# Point mutations in a minibinder against a zeta toxin domain-containing protein

The target is a zeta toxin domain-containing protein from Pseudomonadota.

Target sequence: MSSKPAGSKTAAKPPAKPAPAAQPRLRVLAGPNGSGKSTIQSELKPQWIGVFINADEIERALKDTGGELSLAKLGITARPEAVLRRLEQHIQNSKFAEKLGMHALLGQMTISKSLTLKVPSPFNSYLASVLADAIRRELLEEGKTFTFETVMSSRDKVDFMREARNRGYRVYLYFVATDDPEINLDRVRRRVMQGGHPVPADKVRKRYGESIGLMTEASEVAHRAYIFDNSGSRHKLLAEVQEQAGEVSLTLHTSRINTWFVNTALWRSFS

Starting binder sequence: MIHRIVRDLPPGKRFDGTFRAGDLSLTIRPRPDSPADNPDYDVTLRDGDFVFPIRVRPGIRLEAVRDGDSVSLTFSKLR

None of these binders has been made or assayed, and all structures and binding effects are computed predictions.

## Binder strand 7

The first mutant, T74Y, ranks worse than the starting design, which serves as the reference until a mutant outranks it. In the reference, binder T74 lies on strand 7 and forms a hydrogen bond with target T251. With tyrosine there, the binder cannot be placed on the target with confidence. Both side chains carry a hydroxyl, but tyrosine holds it much farther from the backbone, probably too far to serve the same partner.

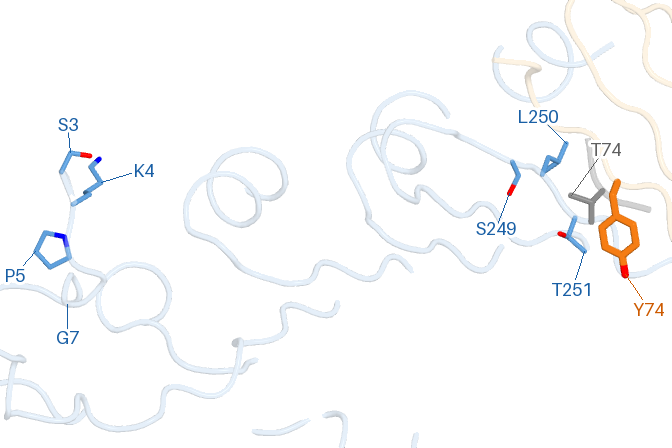
Binder mutation T74Y, with the old side chain in gray, the new one in orange and target residues, including S249, L250 and T251, in blue. In every panel, a dashed line is a polar contact in that particular model; a bond that most other predictions lack is treated as absent in the text.

F75K ranks worse than the reference. Binder F75 makes a backbone hydrogen bond with target L250 and rests its ring against target L252 and F270, whereas the lysine mutant has no reliable predicted pose. Lysine could in principle make the same backbone bond, so the likelier difficulty is a charged group placed between nonpolar side chains.

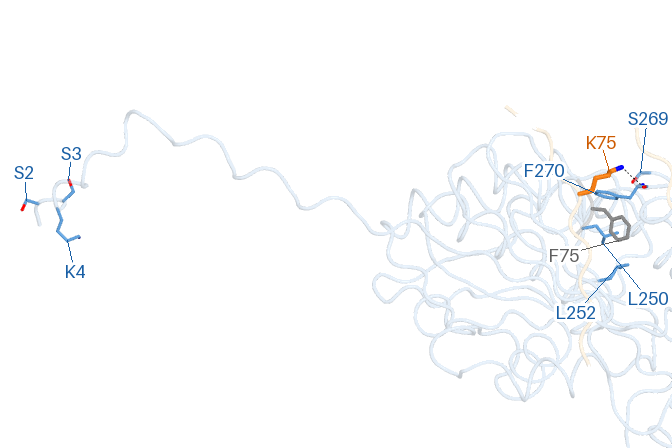
Binder mutation F75K beside target L250, L252, S269 and F270.

With K77V, the design ranks worse. Binder K77, farther along strand 7, lies against target F270, and the modelled complex becomes uncertain when valine replaces it. Lysine can lay its methylene groups along an aromatic ring while its charged tip stays in polar surroundings. Valine may lack the reach, the charge or both.

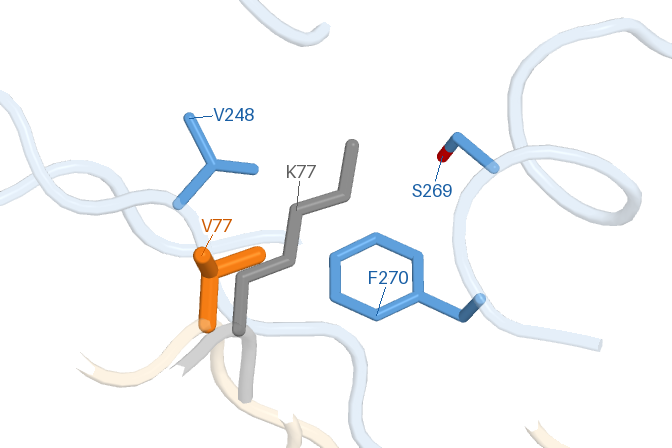
Binder position 77 in K77V, shown with target V248, S269 and F270.

F75G also ranks worse. Glycine removes the side chain that meets target L252 and F270, and no well-defined binding mode is predicted. The loss of nonpolar surface is a plausible cause, and the flexibility of glycine may also loosen the strand where it pairs with target L250.

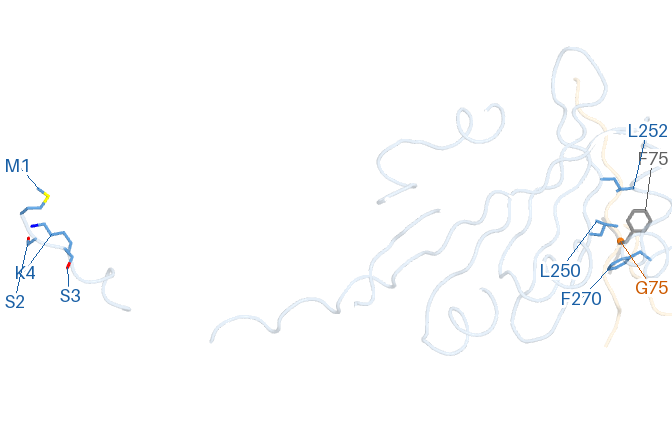
Close-up of binder mutation F75G with target L250, L252 and F270.

## Binder strands 1, 6 and 7

D67L ranks about level with the reference and is not kept. Neither aspartate nor leucine at this strand 6 position holds a persistent contact with the target. The binder does shift, and its R79 loses both its packing and its salt bridge with target E247. The unchanged rank suggests that this charge pair contributes little, as is common for salt bridges exposed to water.

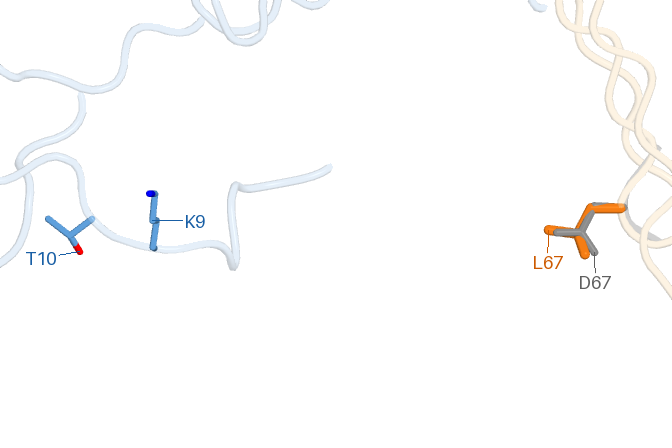
Binder mutation D67L, drawn with target K9 and T10.

The F75Q mutant ranks worse. The contacts of binder F75 with target L250, L252 and F270 give way to a complex too uncertain to interpret. Glutamine is uncharged and fairly long, so avoiding a charge and retaining some bulk do not appear to be enough. Its amide needs hydrogen-bonding partners, which leucine and phenylalanine side chains are poorly suited to provide.

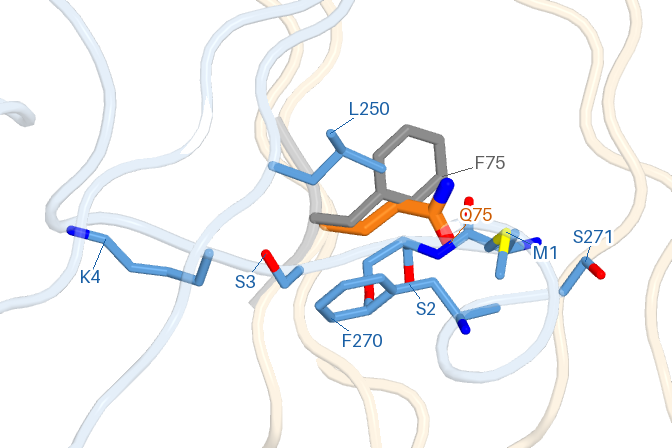
The binder mutant F75Q laid onto the pose of the reference, with target L250, F270 and S271.

R4K leaves the ranking essentially unchanged, and the reference stays as it is. Binder position 4 belongs to strand 1 and has no lasting contact with the target as either arginine or lysine. A neutral result is consistent with exchanging two long, positively charged side chains at a site that does not carry the interface.

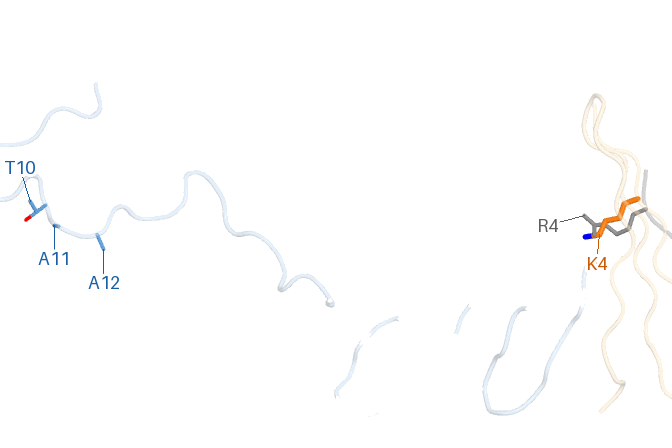
Binder mutation R4K together with target T10, A11 and A12.

T74A ranks worse than the reference. Alanine lacks the hydroxyl through which binder T74 bonds to target T251, and the prediction no longer settles on a trustworthy pose. It also lacks the β-branching that makes threonine well suited to a strand. Since a smaller residue fares poorly just as tyrosine does, crowding alone is unlikely to explain the sensitivity of this position.

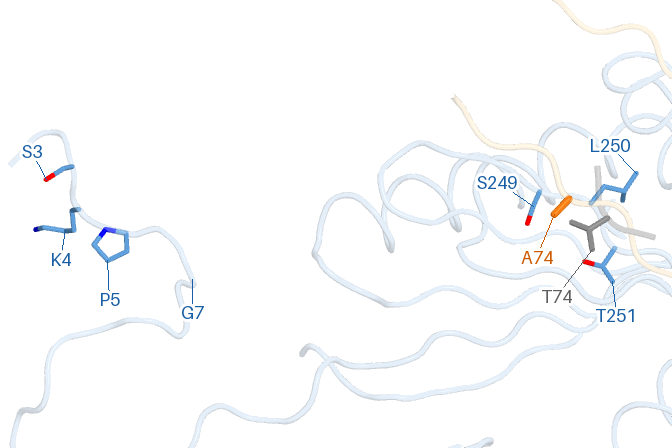
Binder mutation T74A opposite target S249, L250 and T251.

At the same position, T74W ranks worse. The threonine hydrogen bond to target T251 is again given up, and the placement of the binder is doubtful. Tryptophan offers a broad surface and a hydrogen-bond donor of its own, but its rigid indole presumably cannot reproduce the short-range geometry of the hydroxyl.

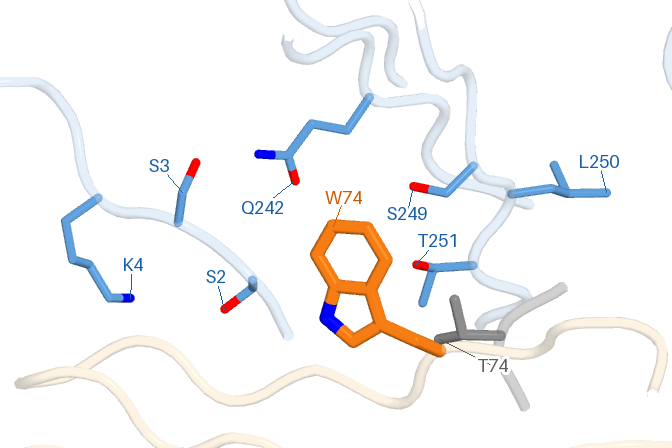
Binder mutation T74W near target Q242, S249, L250 and T251.

R61G ranks neither clearly better nor clearly worse, so the starting design remains the reference. Binder position 61, on strand 6, does not consistently engage the target before or after the mutation. The pose moves, and binder R79 stops packing against target E247. The contacts do not explain the movement, but as with D67L, that packing seems dispensable.

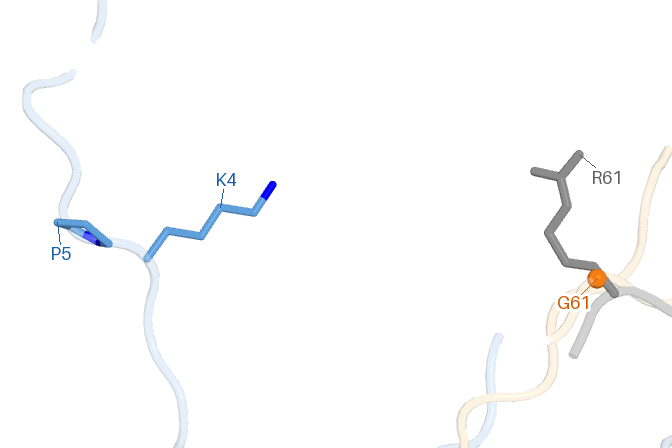
Binder mutation R61G, shown with target K4 and P5.

## Binder positions 74 and 75, facing target L250 to L252

F75L ranks far better and becomes the new reference. Binder L75 keeps the backbone hydrogen bond with target L250 and the contact with target F270, while giving up the contact that phenylalanine makes with target L252. The gains appear elsewhere in the binder. The backbone of R55 now bonds to target S271, and loop residue R57 bonds to the backbone of target R268 and lies against target F270.

One reading is that leucine preserves the nonpolar character missing from lysine, glycine and glutamine, while its smaller size lets the neighbouring binder segment settle against the end of the target chain. A residue can thus lose a contact of its own and still improve the predicted interface as a whole.

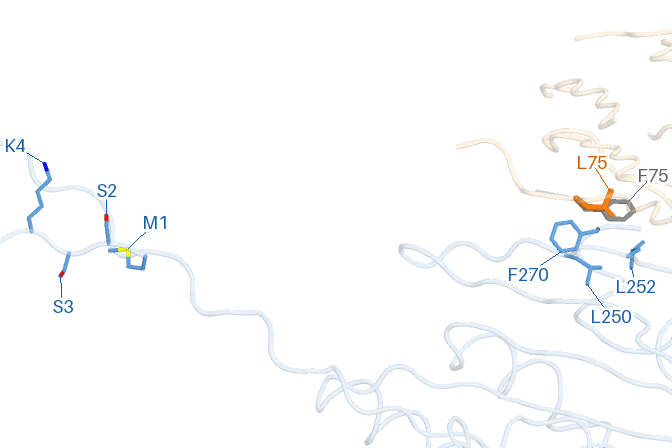
Binder mutation F75L among target L250, L252 and F270.

Repeated in the F75L background, T74W ranks far worse. In this reference, binder T74 both hydrogen-bonds to and packs against target T251, whereas the tryptophan mutant yields no dependable model of the complex. The improvement next door evidently does not make room for an indole, and the site still appears to prefer a compact polar side chain.

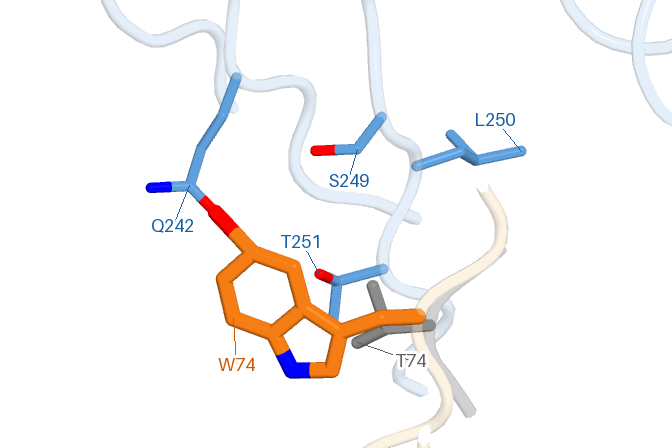
Binder mutation T74W in the F75L background, with target Q242, S249, L250 and T251.

The L75A mutant ranks far worse than the reference. Binder L75 pairs with the backbone of target L250 and touches target F270, but with alanine the binder has no convincing position on the target. A methyl group is probably too short to reach the ring. The benefit of F75L therefore seems to reflect a nonpolar side chain of intermediate size, which further trimming forfeits.

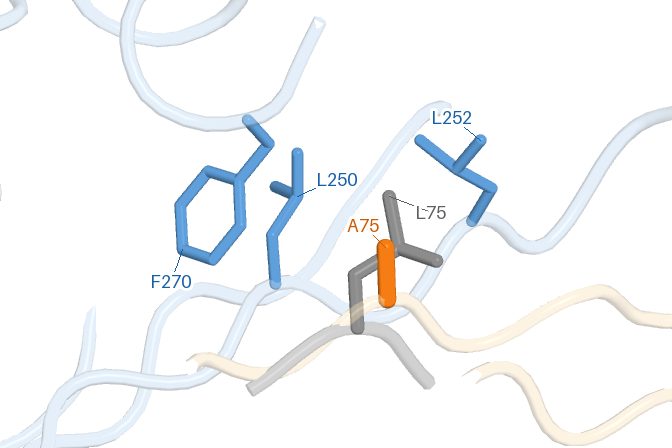
Binder mutation L75A next to target L250, L252 and F270.

## The surface around target F270

K77R ranks better and is carried forward with F75L as the reference. Binder K77 rests against target S269 and F270 in the preceding design. Arginine retains both contacts and adds a salt bridge with target E220, a hydrogen bond to target S269 and a backbone hydrogen bond with target V248. Nearby, binder S76 gains packing against target E247 and a hydrogen bond to target S249, and binder R79 pairs its backbone with that of target G246.

The charge is the same, but the guanidinium group reaches farther than the lysine amine and can donate hydrogen bonds in several directions. It plausibly anchors the end of strand 7, allowing the backbone pairing to extend along the target.

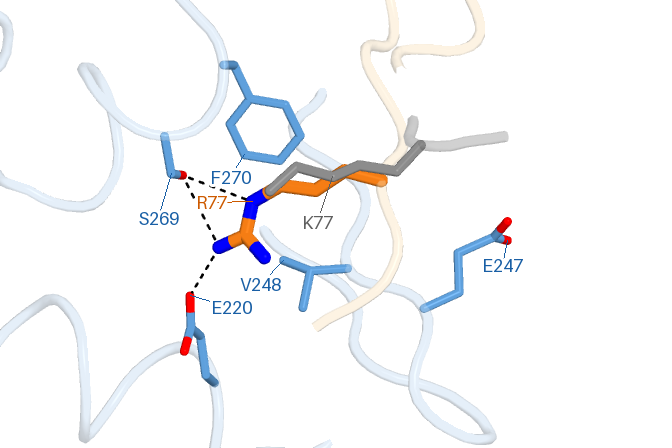
Binder mutation K77R with target E220, E247, V248, S269 and F270.

With R77L, the design ranks far worse. Leucine still touches target F270, but the salt bridge to target E220, the backbone bond with target V248 and the contacts with target S269 disappear. Binder R57 and I60 also lose their packing against target F270, as does binder S76 against target E247. Together with K77V, this suggests that nonpolar contact is insufficient at position 77, and that a long, basic side chain helps hold the surrounding interface in place.

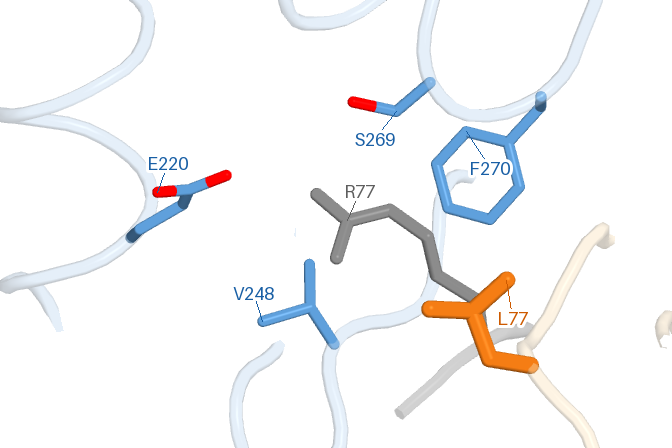
Binder mutation R77L beside target E220, V248, S269 and F270.

V56A makes no appreciable difference to the ranking and is not adopted. Binder V56, on strand 5, only grazes target F270 and S271, and alanine keeps a faint contact with F270. Although its neighbours R55 and R57 both engage the target, this side chain seems to contribute little to predicted binding.

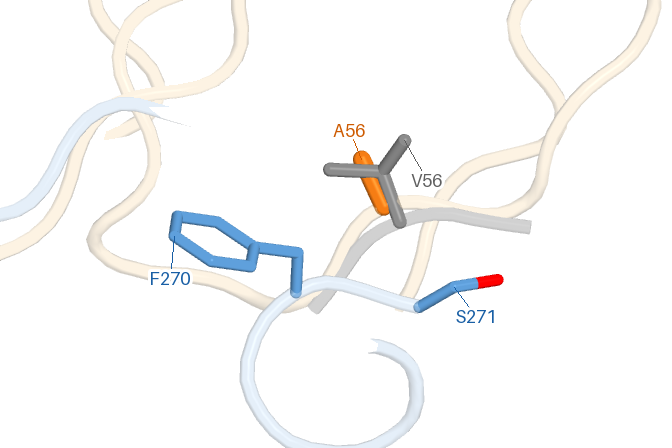
Binder mutation V56A, drawn with target F270 and S271.

## The whole interface

The best design of the series is F75L+K77R. It ranks far better than the starting design, and its interface is predicted with confidence.

Final binder sequence: MIHRIVRDLPPGKRFDGTFRAGDLSLTIRPRPDSPADNPDYDVTLRDGDFVFPIRVRPGIRLEAVRDGDSVSLTLSRLR

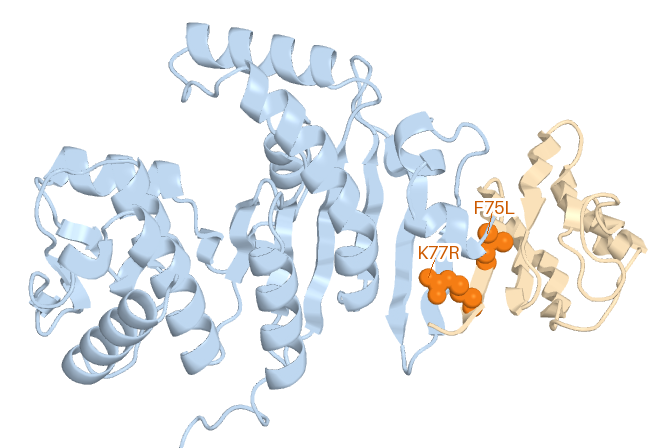
The whole final complex, with the target in pale blue, the binder in pale orange and the side chains changed by F75L+K77R as orange spheres.

The predictions favor a binder that lays a strand along target residues G246 to L252. Binder L73, L75, R77 and R79 make backbone hydrogen bonds with target L252, L250, V248 and G246, respectively. Along this stretch, position 74 does best with threonine, whose compact side chain bonds to target T251. Position 75 does best with a medium-sized aliphatic residue, leucine, against target F270. Position 77 does best with arginine, which lies along target S269 and F270 while reaching target E220.

Other contacts complete the modelled interface, although no mutant tests their side-chain preferences. Binder F50, F52 and I54 form a nonpolar face that covers target S255, L252 and W267, and binder I60 meets target F270. Binder R55 and R57 hydrogen-bond to the last residues of the target chain, binder S76 bonds to target S249, and binder R79 forms a salt bridge with target E243.

The predictions disfavor large aromatic residues or alanine at binder position 74, charged, polar or very small residues at 75, and aliphatic replacements at 77. The substitutions tried at binder positions 4, 56, 61 and 67 offer no clear gain. Predicted binding responds most to side chains on the pairing strand, where even conservative changes in size and reach can alter contacts well beyond the mutated residue.